User: The target is mitochondrial ATP synthase subunit delta from Schizosaccharomyces pombe.

Target sequence: AQAVQKNEKLVLSMALPYQTIYEKVPVTQVDIPAEDGEMGILKDHVPMIQCLKPGVISVTDESSNKSKYFISGGFAVQQPSNELSITVPEAYKLEDFSSSVANQLLEKHKAEMNSSDEGVAAEAAVRVSVLESLVRALK

Starting nanobody, numbered sequentially: QLQLVESGGGLVQAGGSLRLSCTASGSVSMMGWFRQGPGKEREFVASIYWSNGKTYYVDSVKGRFTISRDNAKNTLYLQMNSLKSEDTAVYYCAALSYSPSGYSAHWGKGTRVTVSS

Expert: However plausible, the structures and binding effects described here are predictions, not measurements.

User: The first round changes the binder's Met30 to Leu, Tyr49 to Phe, Leu96 to Ala and Tyr103 to Gly. Tell me plainly whether that helps or harms binding.

Expert: It is predicted to help, making this the best design so far. The starting nanobody has no reliable placement on the target, whereas this one does. Leu30 rests against the target's Gly74, Phe75, Thr87 and Pro89, and Phe49 against its Leu16, Pro17, Thr87 and Val88. The binder's Ala96 and Gly103 make only light contact. Nonpolar side chains plausibly suit this largely hydrophobic surface, but no single mutation can take the credit.

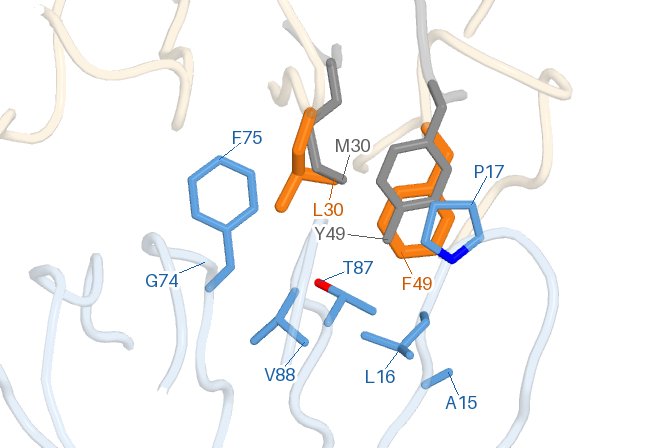
Tyr49 to Phe and Met30 to Leu, with old side chains gray, new ones orange and target residues, including Leu16, Pro17 and Phe75, blue. The close-ups each come from a single predicted structure, whose polar contacts are dashed; the description keeps to bonds found in a majority of the models.

User: Each round builds on the best design so far. Would you expect Ser97 to Gly to loosen its hold?

Expert: No, the predicted hold tightens, and the mutation is kept. Serine has no consistent partner, while glycine grazes the target's Ser72, Gly73, Gly74 and Pro89. The binder's Ala96 settles onto target Phe75, although its Asn52 stops leaning on target Pro17. Removing the side chain may let the loop sit closer.

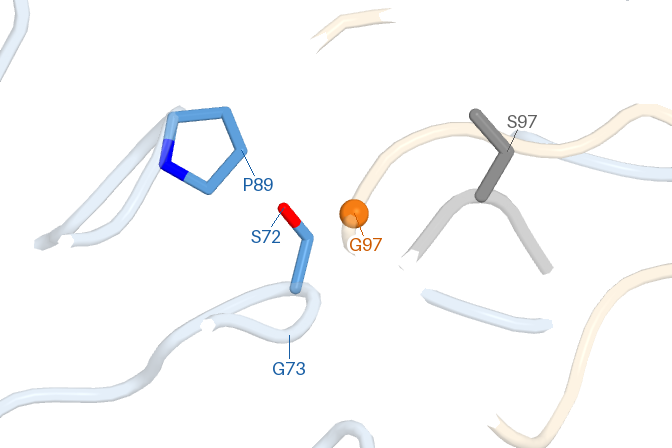
Ser97 to Gly beside the target's Ser72, Gly73 and Pro89.

User: Would you expect Tyr98 to Ser, Ser104 to Thr and Ala105 to Gly to help the binder engage?

Expert: Yes, they should help, and all three carry forward. Position 98 trades contact with the target's helical Val126 for hydrogen bonding with its Ser72, including backbone to backbone. Thr104 still only brushes target Glu35, and Gly105 gives up alanine's backbone hydrogen bond to that residue and its close fit against target Cys51. The new backbone pairing may outweigh those losses, though the effects cannot be separated.

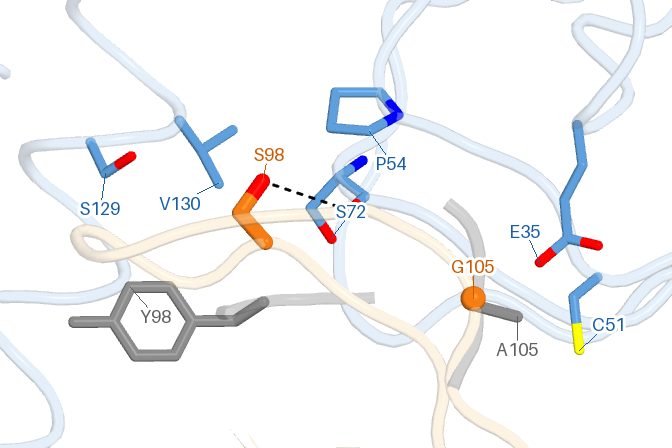
Tyr98 to Ser and Ala105 to Gly near target Glu35, Cys51 and Ser72, with the old binder overlaid on the new pose.

User: Do Phe49 to Tyr, Thr55 to Ala, Ala96 to Asn and Gly97 to Ser help or harm?

Expert: They harm predicted binding greatly and are dropped. Tyr49 adds hydrogen bonds to the target's backbone at Ala15 and Val88, and Asn96 does so at Leu52 and Gly74 while losing alanine's contact with target Phe75. Neither Ala55 nor Ser97 engages the target consistently. Burying polar groups may cost more than their bonds repay, and Ser97 undoes an earlier gain.

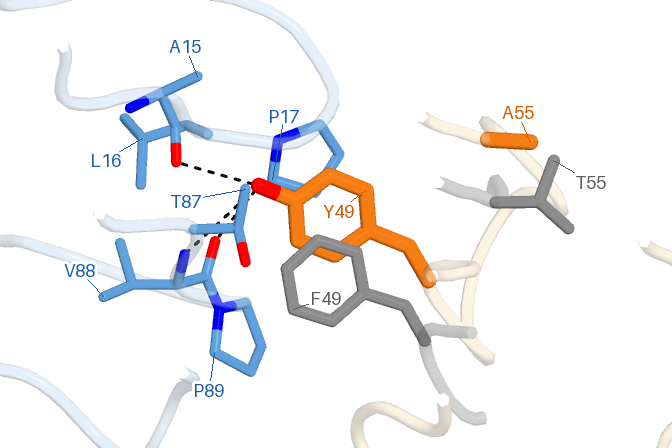
Phe49 to Tyr and Thr55 to Ala, with target Ala15, Pro17 and Val88.

User: Would Leu30 to Tyr, Gly32 to Met and Ser99 to Gln loosen the hold?

Expert: Yes, the predicted hold loosens sharply, so they are discarded. The binder no longer has a dependable position. Its Leu30 and Gly32 both lie by target Phe75 in the best design so far, so larger residues might crowd that ring. Replacing Ser99, which skims target Ser129, could also contribute.

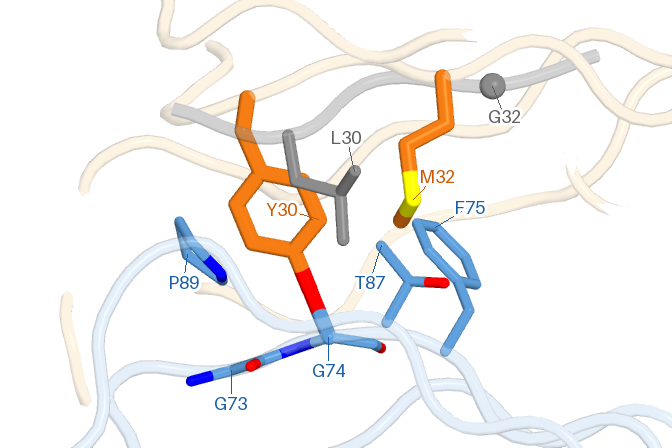
Leu30 to Tyr and Gly32 to Met, with target Gly74, Phe75 and Thr87.

User: Would you expect Ser47 to Asp to help engagement?

Expert: No, predicted engagement is about the same, so serine stays. Aspartate keeps the contact with target Phe75 and adds packing and a hydrogen bond with target Thr87. Meanwhile the binder's Asn52, Ala96 and Trp107 lose their fit against the target's Tyr18, Phe75 and Cys51, respectively. The gains and losses may cancel.

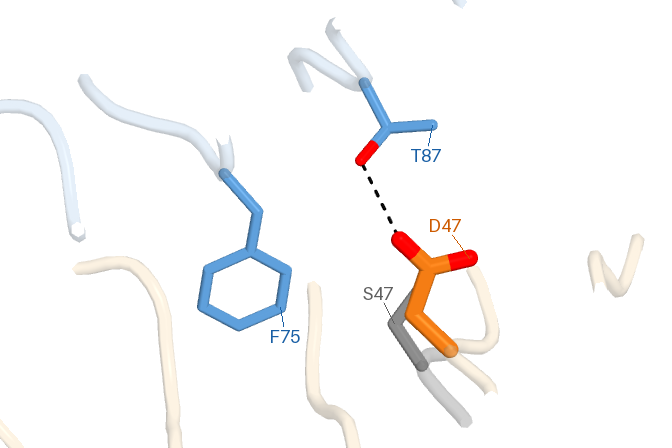
Ser47 to Asp beside target Phe75 and Thr87.

User: Tell me whether Leu30 to Ser, Phe49 to Tyr, Gly97 to Ser and Ser98 to Tyr help or harm.

Expert: They severely harm modelled binding, and none is kept. No clear binding arrangement remains. The set removes leucine's nonpolar bulk from beside target Phe75 and reverses three earlier mutations, including the one that bonds with target Ser72. Any of these could matter.

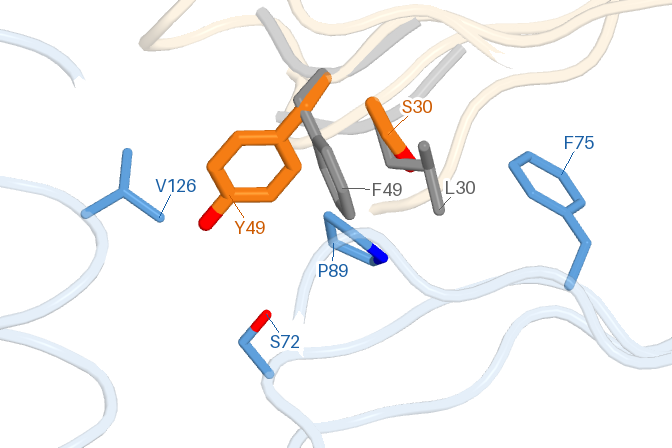
Phe49 to Tyr and Leu30 to Ser, overlaid in the new pose, with target Ser72, Phe75 and Pro89.

User: Would Asn52 to Met alone loosen the hold?

Expert: Yes, the computed hold is far weaker, so asparagine stays. It hydrogen bonds to the backbone of target Pro17 and nestles against that proline and neighbouring Tyr18. Methionine's longer side chain cannot donate that bond, which may be why the binder's placement becomes uncertain.

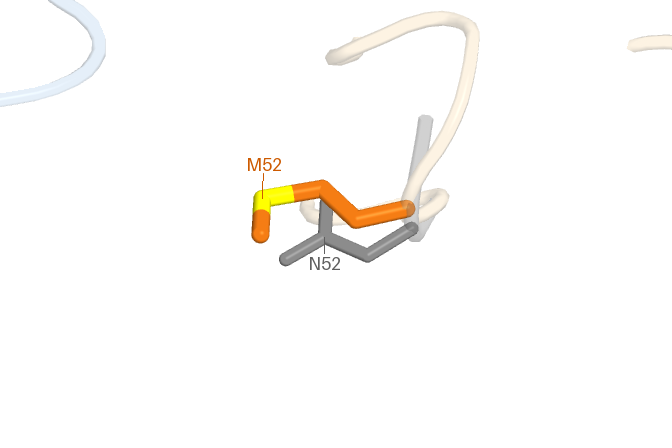
Asn52 to Met, overlaid in the new pose, with no target residue near enough to draw.

User: Would Ser27 to Thr, Met31 to Gly and Ser51 to Phe help the binder engage?

Expert: No, they should hinder it, and they are set aside. Position 51 goes from skimming the target's Pro17 and Tyr18 to pressing on its Ala122, Glu123 and Val126, while the binder's Phe49 loses target Thr87 and Pro89. Binder positions 27 and 31 make little contact either way. The new contacts may come at the expense of a more useful patch.

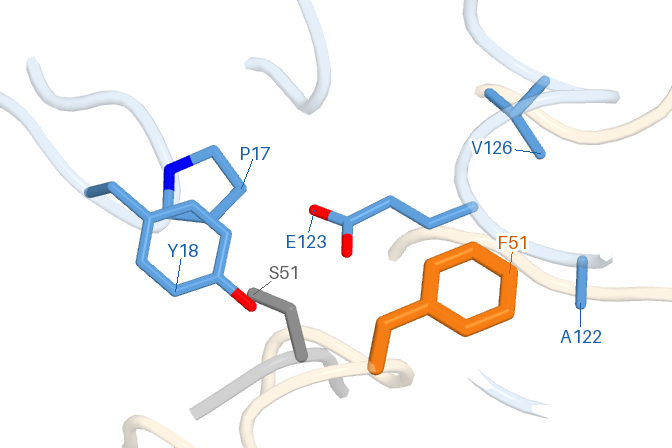
Ser51 to Phe, with target Pro17, Tyr18, Ala122, Glu123 and Val126.

User: Does Phe49 to Thr help or harm?

Expert: It harms predicted binding badly, so phenylalanine remains. The ring spans the target's Leu16, Pro17, Thr87, Val88 and Pro89. Threonine is probably too short and polar to cover that patch, and the binder finds no convincing placement.

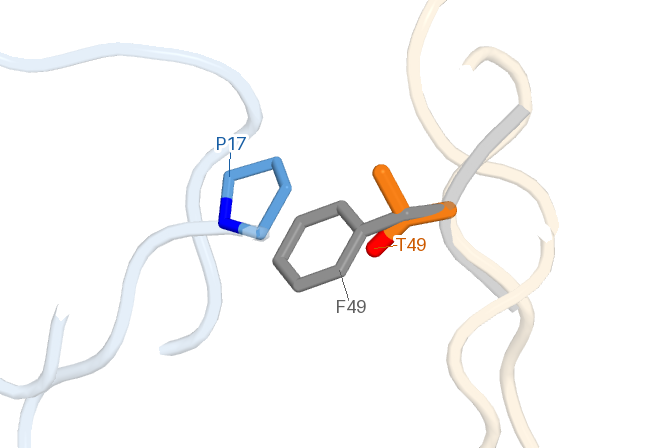
Phe49 to Thr, overlaid in the new pose, near target Pro17.

User: Would you expect Phe49 to Ile, Ser51 to Tyr, Ala95 to Trp and His106 to Asn to loosen the hold?

Expert: Yes, it should loosen greatly, and the set is dropped. The modelled complex is too uncertain to assign contacts. Isoleucine is hydrophobic but lacks phenylalanine's flat face, and tryptophan may not fit where alanine grazes target Phe75. With four mutations together, the cause stays open.

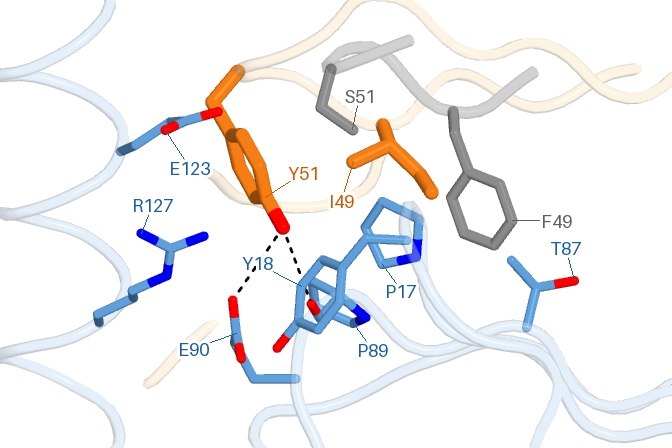
Phe49 to Ile and Ser51 to Tyr, with target Pro17, Tyr18 and Pro89.

User: Would Pro100 to Arg help engagement?

Expert: No, engagement seems unaffected in the prediction, so proline stays. Proline only brushes target Ala125, whereas arginine forms a salt bridge with target Glu118, and the binder's Ser99 gains contact with target Glu123 and Val126. Charged groups are already well satisfied by water, which may explain why pairing them adds little.

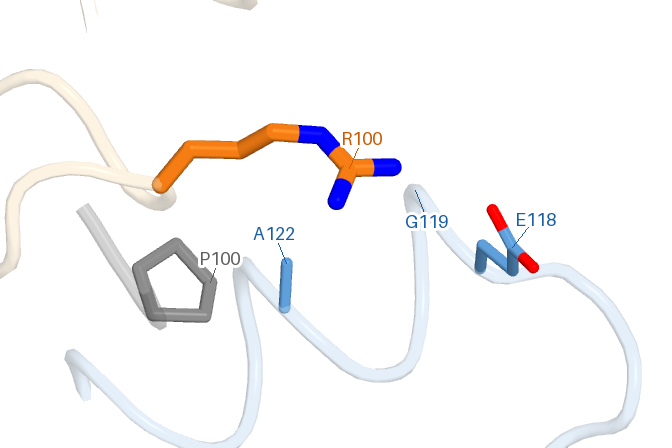
Pro100 to Arg, overlaid in the new pose, with target Glu118, Gly119 and Ala122.

User: Tell me plainly whether Phe49 to Trp helps or harms.

Expert: It is predicted to do great harm and is not kept. The binder loses its well-defined seat, so being aromatic is apparently not enough. Tryptophan may be too large for the space phenylalanine fills between the target's Leu16 and Val88.

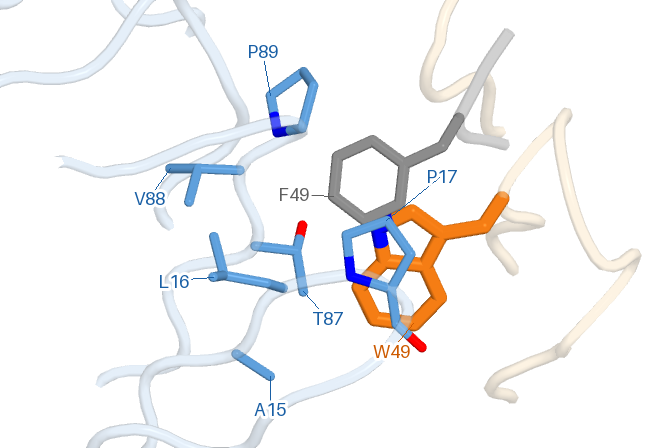
Phe49 to Trp among target Leu16, Pro17, Thr87 and Val88.

User: Would Thr104 to Trp loosen the hold?

Expert: Yes, the modelled hold loosens drastically, so threonine stays. With tryptophan, no trustworthy arrangement emerges. Threonine makes only glancing contact with target Glu35, so the contacts do not explain this. The bulk might disturb the binder's loop.

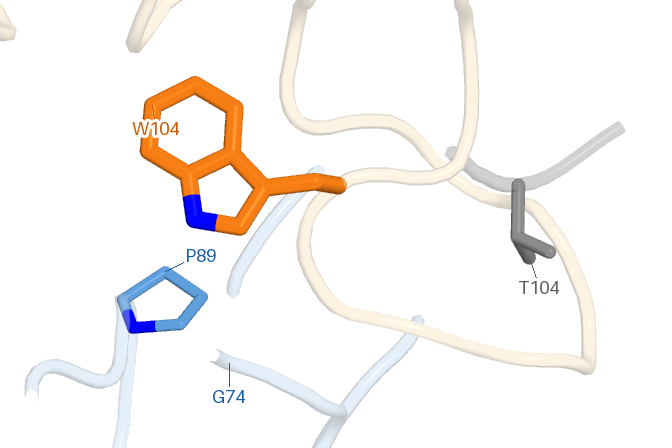
Thr104 to Trp, overlaid in the new pose, with target Gly74 and Pro89.

User: Would you expect Ser29 to Leu, Ser51 to Tyr and Ala94 to Met to help the binder engage?

Expert: No, they should hinder it severely, and they are discarded. Each reaches further: Leu29 to target Glu123 and Val126, Tyr51 to target Gly119 and Glu123, and Met94 to target Cys51. However, the binder's Leu30, Arg42 and Phe44 come away from the target's Gly74, Ile49 and Val77, respectively. The added bulk may lever the binder off its main surface.

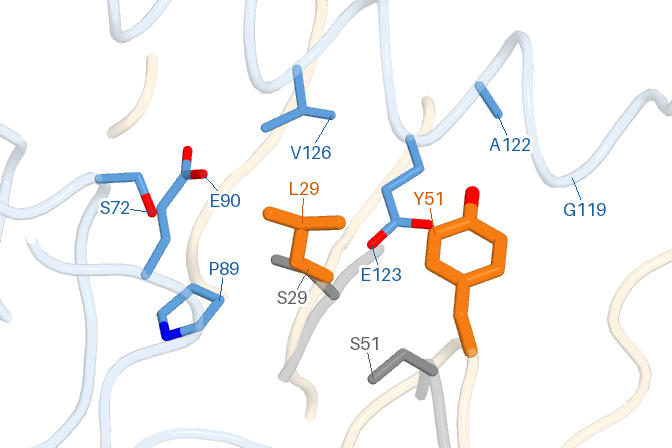
Ser29 to Leu and Ser51 to Tyr, with target Pro89, Gly119, Glu123 and Val126.

User: Do Phe49 to Tyr, Ala96 to Leu, Gly97 to Ser and Ser98 to Tyr help or harm?

Expert: They harm computed binding greatly, so the best design so far stands. All four restore starting residues. Tyr49 keeps the ring's contacts and again bonds to the target's backbone, but Tyr98 loses the hydrogen bonding with target Ser72, and binder positions 34, 47 and 96 no longer sit against target Phe75. A bulkier loop may prevent a close fit there.

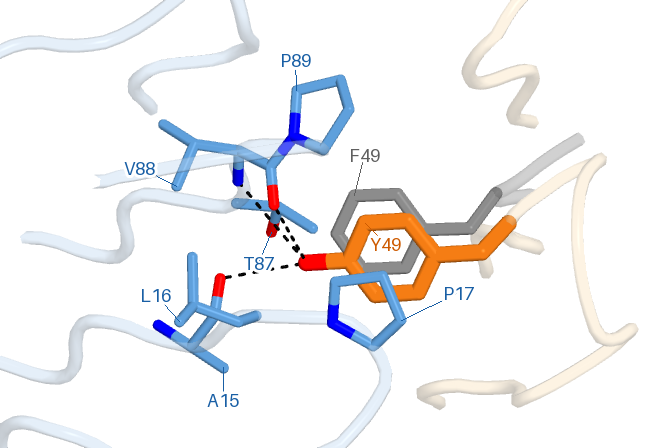
Phe49 to Tyr, with target Ala15, Leu16, Pro17 and Val88.

User: Would Phe49 to Lys, Ser98 to Thr, Thr104 to His and Gly105 to Tyr loosen the hold?

Expert: Yes, a much looser hold is predicted, and none carries forward. The binder cannot be placed reliably. Lysine brings a charge to the nonpolar patch around target Leu16, while histidine and tyrosine add bulk where small residues skim target Glu35. Either could be costly, but neither is tested alone.

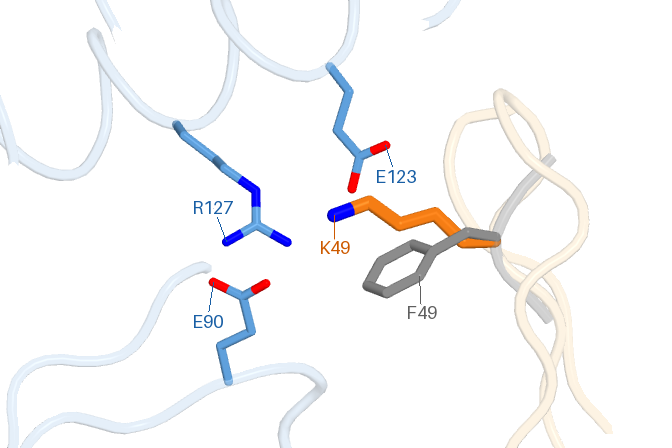
Phe49 to Lys, overlaid in the new pose, with target Glu90, Glu123 and Arg127.

User: Would Phe49 to Glu, Asn52 to Trp, Tyr56 to Ser and Pro100 to Asn help engagement?

Expert: No, they should hinder it heavily, and they are dropped. No credible binding position remains. The binder's Phe49 and Asn52 both meet target Pro17, and its Tyr56 leans on target Thr87, so replacing them together probably dismantles that side of the interface.

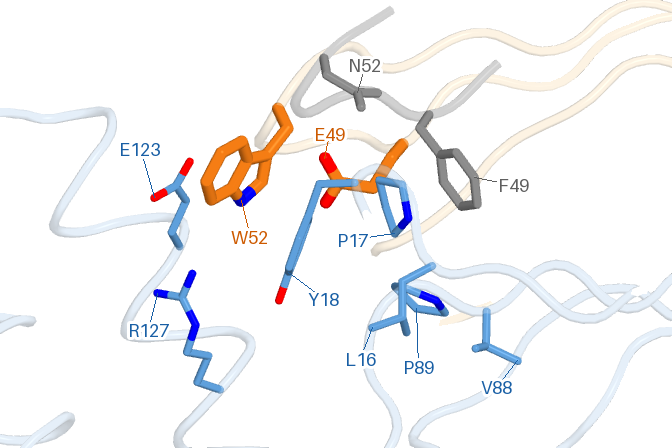
Phe49 to Glu and Asn52 to Trp, with target Leu16, Pro17 and Tyr18.

User: Tell me plainly whether Ser29 to Ala helps or harms.

Expert: It is predicted to help, and it is kept. Both residues lie against target Pro89, so the contacts alone do not explain the gain. Losing the hydroxyl may make a better match for proline's nonpolar ring.

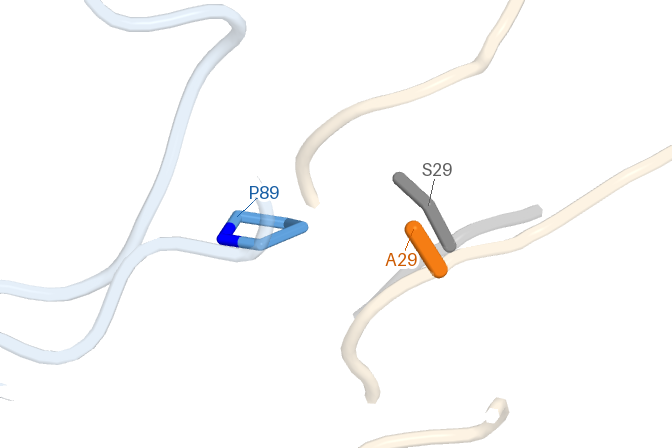
Ser29 to Ala beside target Pro89.

User: Which design comes out best overall?

Expert: The one carrying Ser29 to Ala on top of the first three rounds. Its predicted binding is far better than the starting nanobody's, with moderate confidence in the interface.

Its sequence is: QLQLVESGGGLVQAGGSLRLSCTASGSVALMGWFRQGPGKEREFVASIFWSNGKTYYVDSVKGRFTISRDNAKNTLYLQMNSLKSEDTAVYYCAAAGSSPSGGTGHWGKGTRVTVSS

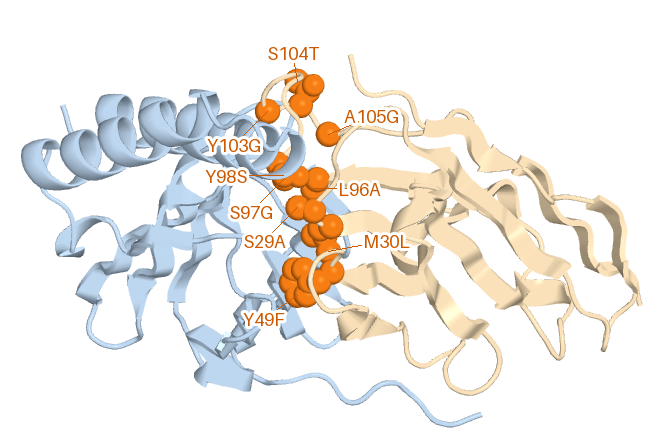
The whole final complex, with the target pale blue, the binder pale orange and side chains that differ from the start as orange spheres.

User: What does this target want from a binder?

Expert: The predictions favor close, mostly nonpolar coverage of its strands and adjoining loops. Target Phe75 is surrounded by the binder's Leu30, Phe34, Ser47, Ala94 and Ala96, while the patch around target Leu16, Pro17 and Val88 takes binder Phe49. Threonine and tryptophan each fare far worse there, as does every combination that replaces this phenylalanine.

Nearby, they favor Asn52 for bonding to the backbone of target Pro17, and a small nonpolar Ala29 against target Pro89. The binder's Arg42, Phe44 and Tyr56 meet target Ile49, Val77 and Thr87, respectively, and its Trp107 rests on target Cys51 and hydrogen bonds to target Glu35. In the binder's long loop, small residues are preferred: Gly97 on its own evidence, and Ala96 and Ser98 as parts of successful groups.

The predictions argue against tryptophan at binder position 104, and against adding bulk that reaches the helix around target Val126 at the cost of central contacts. Extra hydrogen bonds or a salt bridge do not guarantee better predicted binding, so the snug fit around target Phe75 and Pro17 comes first.